Swapping residues in a nanobody against a PilT domain protein

The target is a PilT protein domain protein from Virgisporangium ochraceum. Its site combines a largely nonpolar helical surface with an adjoining acidic patch.

Target: MSVLVLDTSAIVAFTQGSVDVGEPIAEVRDSGGTILVPVVCVVEAARTVDAAMLHLLTEHPACELVPLTGNEWPMAATTTLMLGRLDLATSLMAAASRGGFVLTGEPLAYGALGEDVVISLGA

Starting nanobody: QVQLVESGGGLVQPGGSLRLSCAASGFLVLIADMYWVRQAPGKGPEWLSHMRAGSSKTKYTDSVKGRFTISRDNAKNTLYLQMNSLKPDDTAVYYCVALFPALGDLLYWGQGTQVTVSS

The predicted pose of the binder on its target:
């Protein structure tokens, strides 16, 4: 089953109507897969994006919101230390734990850590 | 807390196979350079194989190339070493080691698992 994680930049691109996000979402949905939306990434996107547009994504039936739970703090801390950003860390954690990929508009932010699991928008 | 726990060692006859597991906690195996290292009695550590952080690229030392296969399962947060065509010279304690390249090459070692290859 396909699993696709939308990080902060992909969420922003979705709210801007990007086909580079819409098409992968449709493909995953059509294959019976899941779109994961990390809550920390939504919070970061909300700093710059209209909440009404974010609700369109978070309430979409193909999307599953992924919280950062209390038990996850050690893994979140180590991953954030490696990436420098908590939102990116939660994206990588979700992809790794579910065997999926991160869709991102800023692949360089993951550096070498993203080689296997990070897909650039429009790639 | 970073922890690495190896398992799957044991006694095996020459020519046999074993699969070692290394369960990681406190970090994603995906974010670290992951190694298998062995230490035979009276010898120094031998760095056998690794997978680079974020990558499926692998490397092996000549003594195990073609016989041993390192792999990573991100969903289980576990590193594996498949060991085939085992020889008495493979007898050693096998350690899982994590190296964090972005953190000044910090190293963490597991407690090791014994592999004994004997008739």
């Amino acid at each position: 089953m396909s699993v696709l994680v939308l990080d902060t930049s992909a969420i922003v691109a979705f709210t801007q109507g990007s086909v580079d996000v819409g098409e992968p979402i449709a493909e995953v949905r059509d294959s019976g897969g899941t779109i994961l939306v990390p809550v920390v990434c939504v919070v970061e996107a909300a700093r710059t994006v209209d909440a009404a547009m974010l609700h369109l994504l978070t309430e979409h039936p193909a999307c599953e919101l992924v919280p950062l739970t209390g038990n996850e703090w050690p893994m979140a801390a180590t991953t954030t230390l490696m990436l420098g950003r908590l939102d990116l860390a939660t994206s990588l954690m979700a992809a790794a734990s579910r065997g999926g990929f991160v869709l991102t508009g800023e692949p360089l932010a993951y550096g070498a850590l993203g080689e296997d699991v990070v897909i650039s928008l429009g790639a | 807390q970073v922890q690495l726990v190896e398992s799957g060692g044991g006694l095996v006859q020459p020519g046999g196979s074993l699969r070692l597991s290394c369960a990681a906690s406190g970090f994603l195996v995906l974010i670290a350079d992951m190694y298998w290292v062995r230490q035979a009695p009276g010898k120094g550590p031998e760095w056998l194989s690794h997978m680079r952080a974020g990558s499926s690229k692998t490397k092996y030392t000549d003594s195990v190339k073609g016989r041993f296969t390192i792999s990573r399962d991100n969903a289980k947060n576990t590193l594996y070493l498949q060991m085939n065509s085992l020889k008495p010279d493979d007898t050693a304690v096998y350690y899982c080691v994590a190296l964090f390249p972005a953190l000044g090459d910090l190293l963490y070692w597991g407690q090791g698992t014994q592999v004994t290859v004997s008739s």

Numbering runs sequentially along each chain, without an antibody scheme. All structures and binding changes here are computed, not measured. Each candidate is compared with the parent sequence, meaning the best design so far.

The first candidate combines G54N and L103F. The nanobody's G54, in CDR2, hydrogen-bonds backbone to backbone with target D116, while L103, in CDR3, rests against target L81 and M82. Compared with the parent sequence, it shows a large predicted loss of affinity. No reliable pose emerges, and either swap could be responsible.

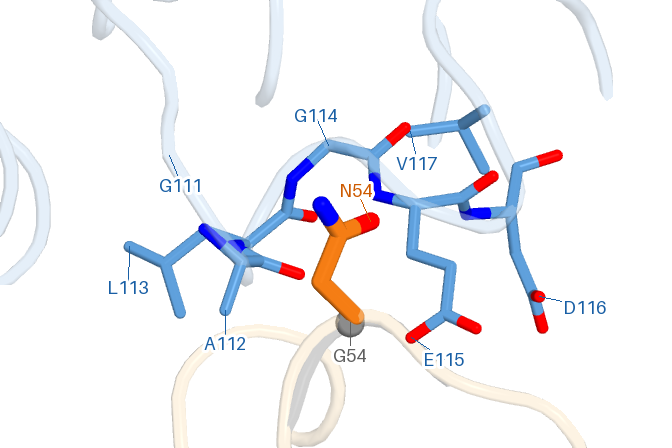
G54N overlaid on the parent's pose near target E115 and D116, with the old side chain gray, the new orange and target residues blue. The close-ups each come from a single predicted structure, whose polar contacts are dashed; the text goes by what most predictions agree on, which may be fewer bonds.

Next come L30R and L103I. In CDR1, L30 lies against target L92 and V117, and L103 meets target L81 and M82. Predicted affinity falls sharply. The placement becomes uncertain, perhaps because charged arginine suits leucine's greasy neighbors poorly, though the swaps are not separated here.

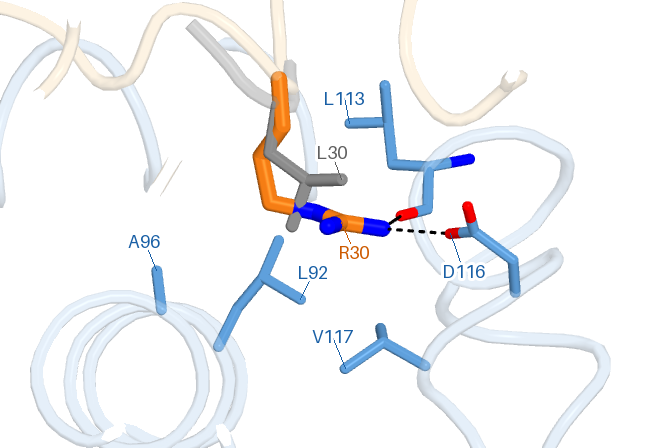
L30R with target L92, A96 and V117.

G54I and S56G both alter CDR2 residues that hydrogen-bond to target D116. Following these swaps, the binder is expected to bind much less tightly. It has no dependable pose. Added bulk at 54 or the missing serine hydroxyl could disturb the hold on that aspartate.

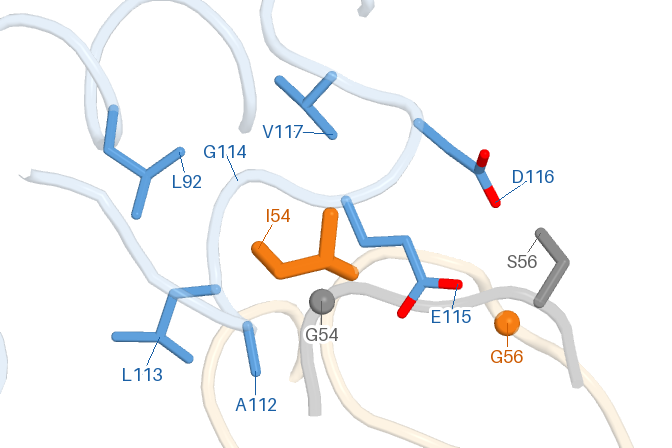
G54I and S56G with target E115, D116 and V117.

A53P and F100I replace a CDR2 alanine grazing target A112 and L113 and a CDR3 phenylalanine brushing target M82. The pair impairs predicted binding. P53 keeps the faint contacts, but I100 has no steady partner. The binder's F27 also loses target T78, and L103 loses target M82, suggesting that the loops shift.

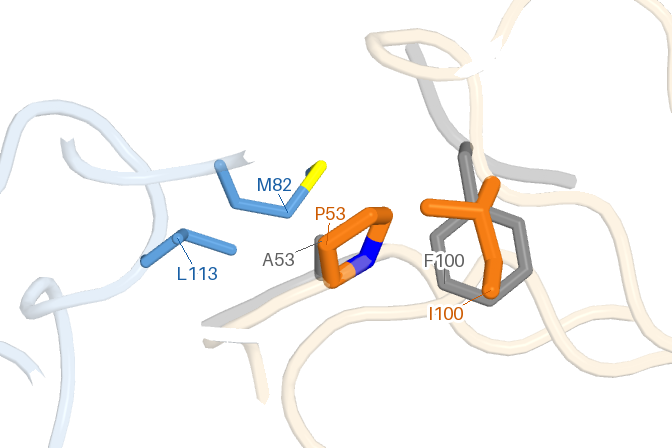
A53P and F100I with target M82 and L113.

Another candidate pairs L30I, at the leucine touching target L92 and V117, with G54A, at the glycine bonded to target D116. Given these, the binder will likely bind far worse. No convincing pose forms. Both swaps are modest, so at least one position seems very sensitive to shape.

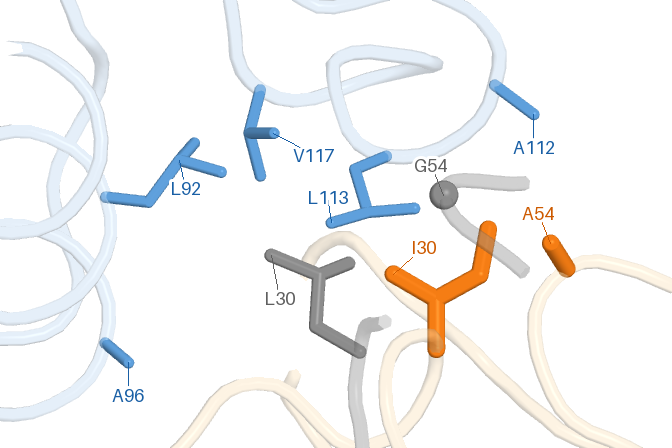
L30I and G54A with target L92, L113 and V117.

G54A also appears with I31V, which shortens a CDR1 side chain nestled among target T78, T79, M82 and L113. This binder underperforms the parent sequence by a wide predicted margin. Its position is unresolved. Valine may underfill the space, but G54A alone could account for the result.

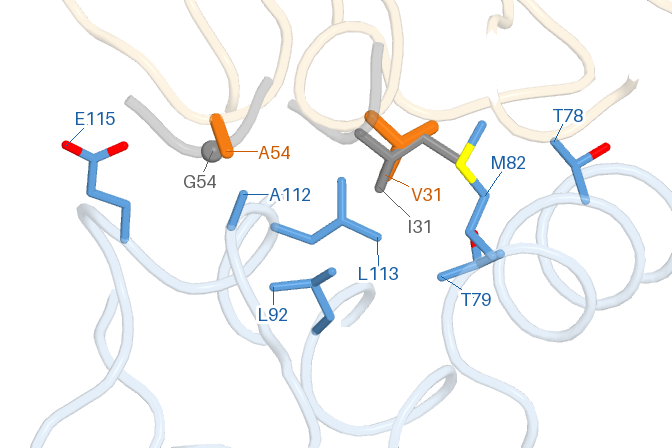
I31V and G54A with target T78, T79, M82 and L113.

Now L30R is tried alone, replacing the leucine against target L92 and V117. The model shows a large loss of affinity relative to the parent sequence. Again there is no trustworthy pose. This swap is sufficient by itself, plausibly because it pushes a long, charged group into a nonpolar spot.

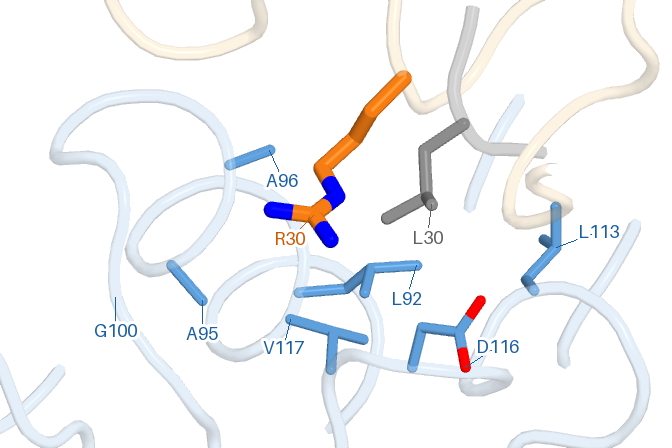
L30R with target L92, L113 and V117.

G54F alone puts an aromatic ring on the residue whose backbone meets target D116. The prediction is a steep drop in affinity, with no settled pose. Since every candidate replacing G54 fares badly, this close backbone approach may leave no room for a side chain, or need a conformation that favors glycine.

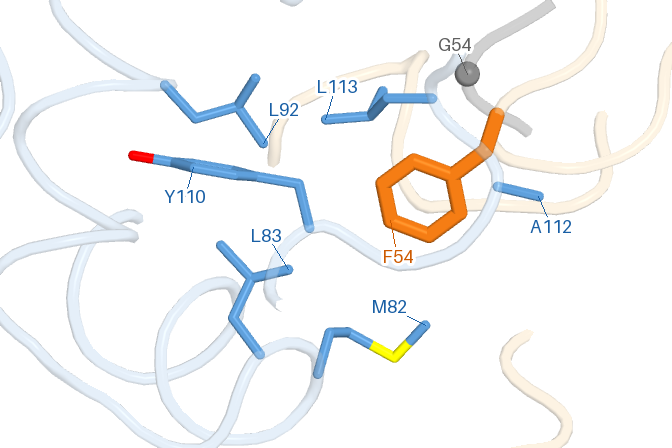
G54F with target L92, A112 and L113.

S55R and S56K replace CDR2 serines that hydrogen-bond to target E115 and D116, respectively. After these swaps, the binder is expected to bind less tightly. The pose is uncertain. Positive charge looks natural beside acids, but long side chains may not reproduce the serines' short-range geometry.

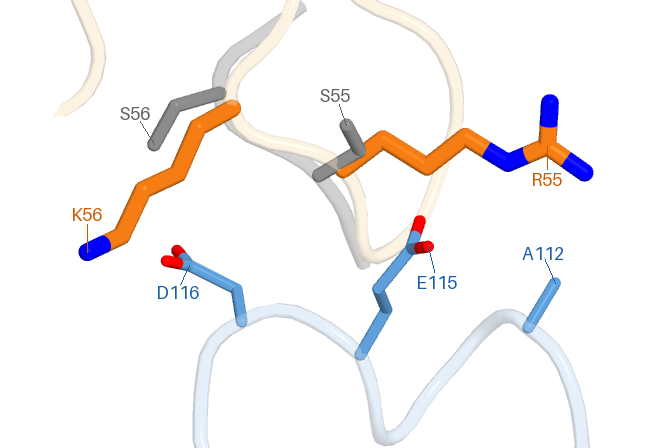
S55R and S56K with target A112, E115 and D116.

A102K lengthens a CDR3 residue that sits against target M82. Swapped into the parent sequence, it boosts predicted binding and is carried forward. K102 keeps that contact and adds a hydrogen bond to the methionine's backbone. Lysine probably fits because its carbon chain can pack while its amine reaches a carbonyl.

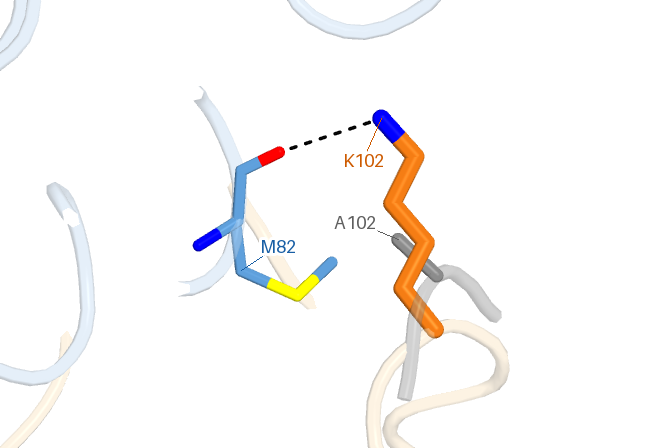
A102K with target M82.

On this new parent come I31K and S55N. I31 contacts target T78, T79, M82 and L113, while S55 now only skims target E115 and D116. The binder will likely bind much worse, and it finds no reliable pose. Burying lysine's charge is a plausible cause, though S55N may contribute.

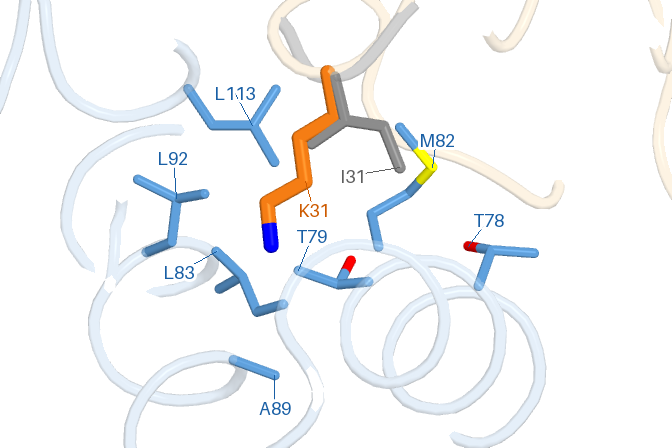
I31K overlaid on the parent's pose among target T78, T79, M82 and L113.

G26N and P101V follow. The backbone of G26, in CDR1, hydrogen-bonds to target T78, whereas P101, in CDR3, has no lasting target contact. This candidate is predicted to outperform the parent sequence, and both swaps are kept. N26 retains the bond and adds contact with target P74, V101 stays off the target, and I31 loses target T79. The extra packing may help, but neither swap is tested alone.

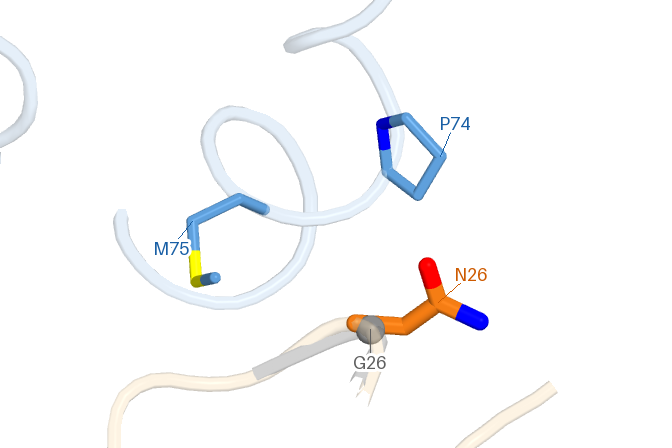
G26N with target P74 and M75.

L99G and L107K change CDR3 residues that have no steady contact with the target. Against the parent sequence, the binder shows a computed gain in affinity, and both are carried forward. Neither new residue engages the target, and I31 loses its contact with target T78. The contacts do not explain this gain.

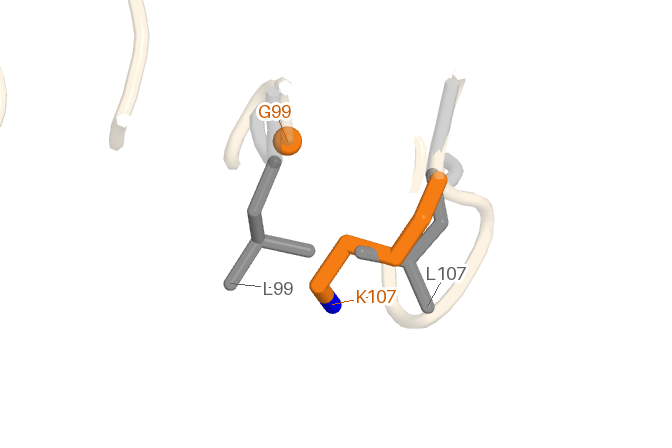
L99G and L107K, with no target residue close enough to draw.

S55Y enlarges a serine that now rests against target E115. Predicted affinity drops. The tyrosine touches target A112 as well as E115, but the binder's G54 loses a backbone hydrogen bond to E115, and K57 loses its salt bridge to it. As may happen with arginine and asparagine here, a larger side chain seems to disturb the loop's fit.

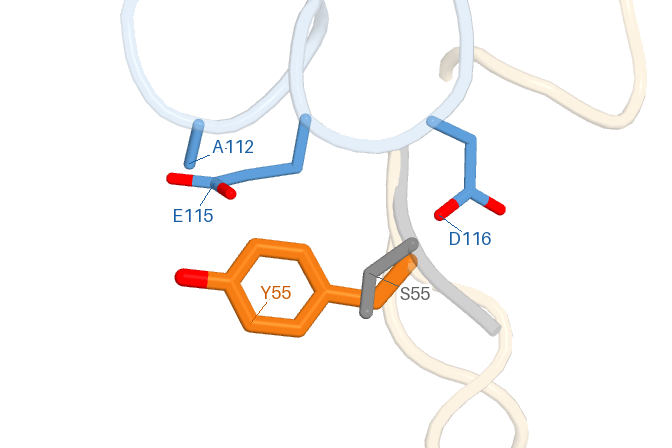
S55Y with target A112, E115 and D116.

R52N replaces a CDR2 arginine that only just reaches target E115. The binder is expected to bind about as tightly as the parent sequence, which stays unchanged. N52 makes no steady contact, suggesting that the arginine contributes little despite the nearby acid.

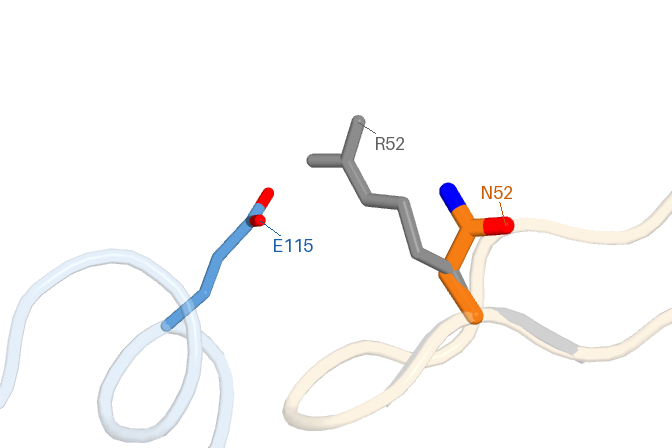
R52N with target E115.

The best design overall carries G26N, L99G, P101V, A102K and L107K. Its modelled interface is confident, and it is predicted to bind far better than the start.

Final nanobody: QVQLVESGGGLVQPGGSLRLSCAASNFLVLIADMYWVRQAPGKGPEWLSHMRAGSSKTKYTDSVKGRFTISRDNAKNTLYLQMNSLKPDDTAVYYCVAGFVKLGDLKYWGQGTQVTVSS

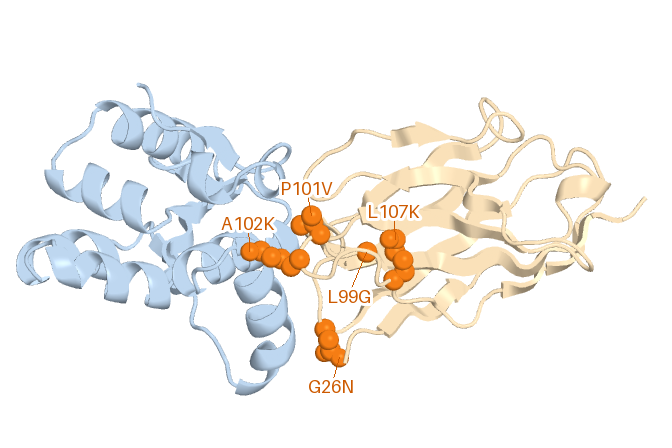
The final complex, with the target pale blue, the binder pale orange and side chains that differ from the start as orange spheres.

The predictions favor nonpolar CDR1 side chains on the target's helical face: L28 against target M75, M93 and A96, L30 against L92 and V117, and I31 against T79 and M82. Beside them, the binder's N26 and F27 meet target T78, while F100 and K102 cover target M82. Lysine at 102 is the only gain traced to a single swap, although its hydrogen bond does not persist in the final model.

At the acidic patch, they favor a compact CDR2, with glycine at 54 for backbone bonding and small serines at 55 and 56. Salt bridges come from the binder's K57 to target E115 and framework R72 to target D116, while framework N74 and A75 meet target A96; none of these binder positions is varied. Avoid arginine at 30, bulk at 54 or 55 and, less certainly, charge at 31 or long basic side chains replacing the serines.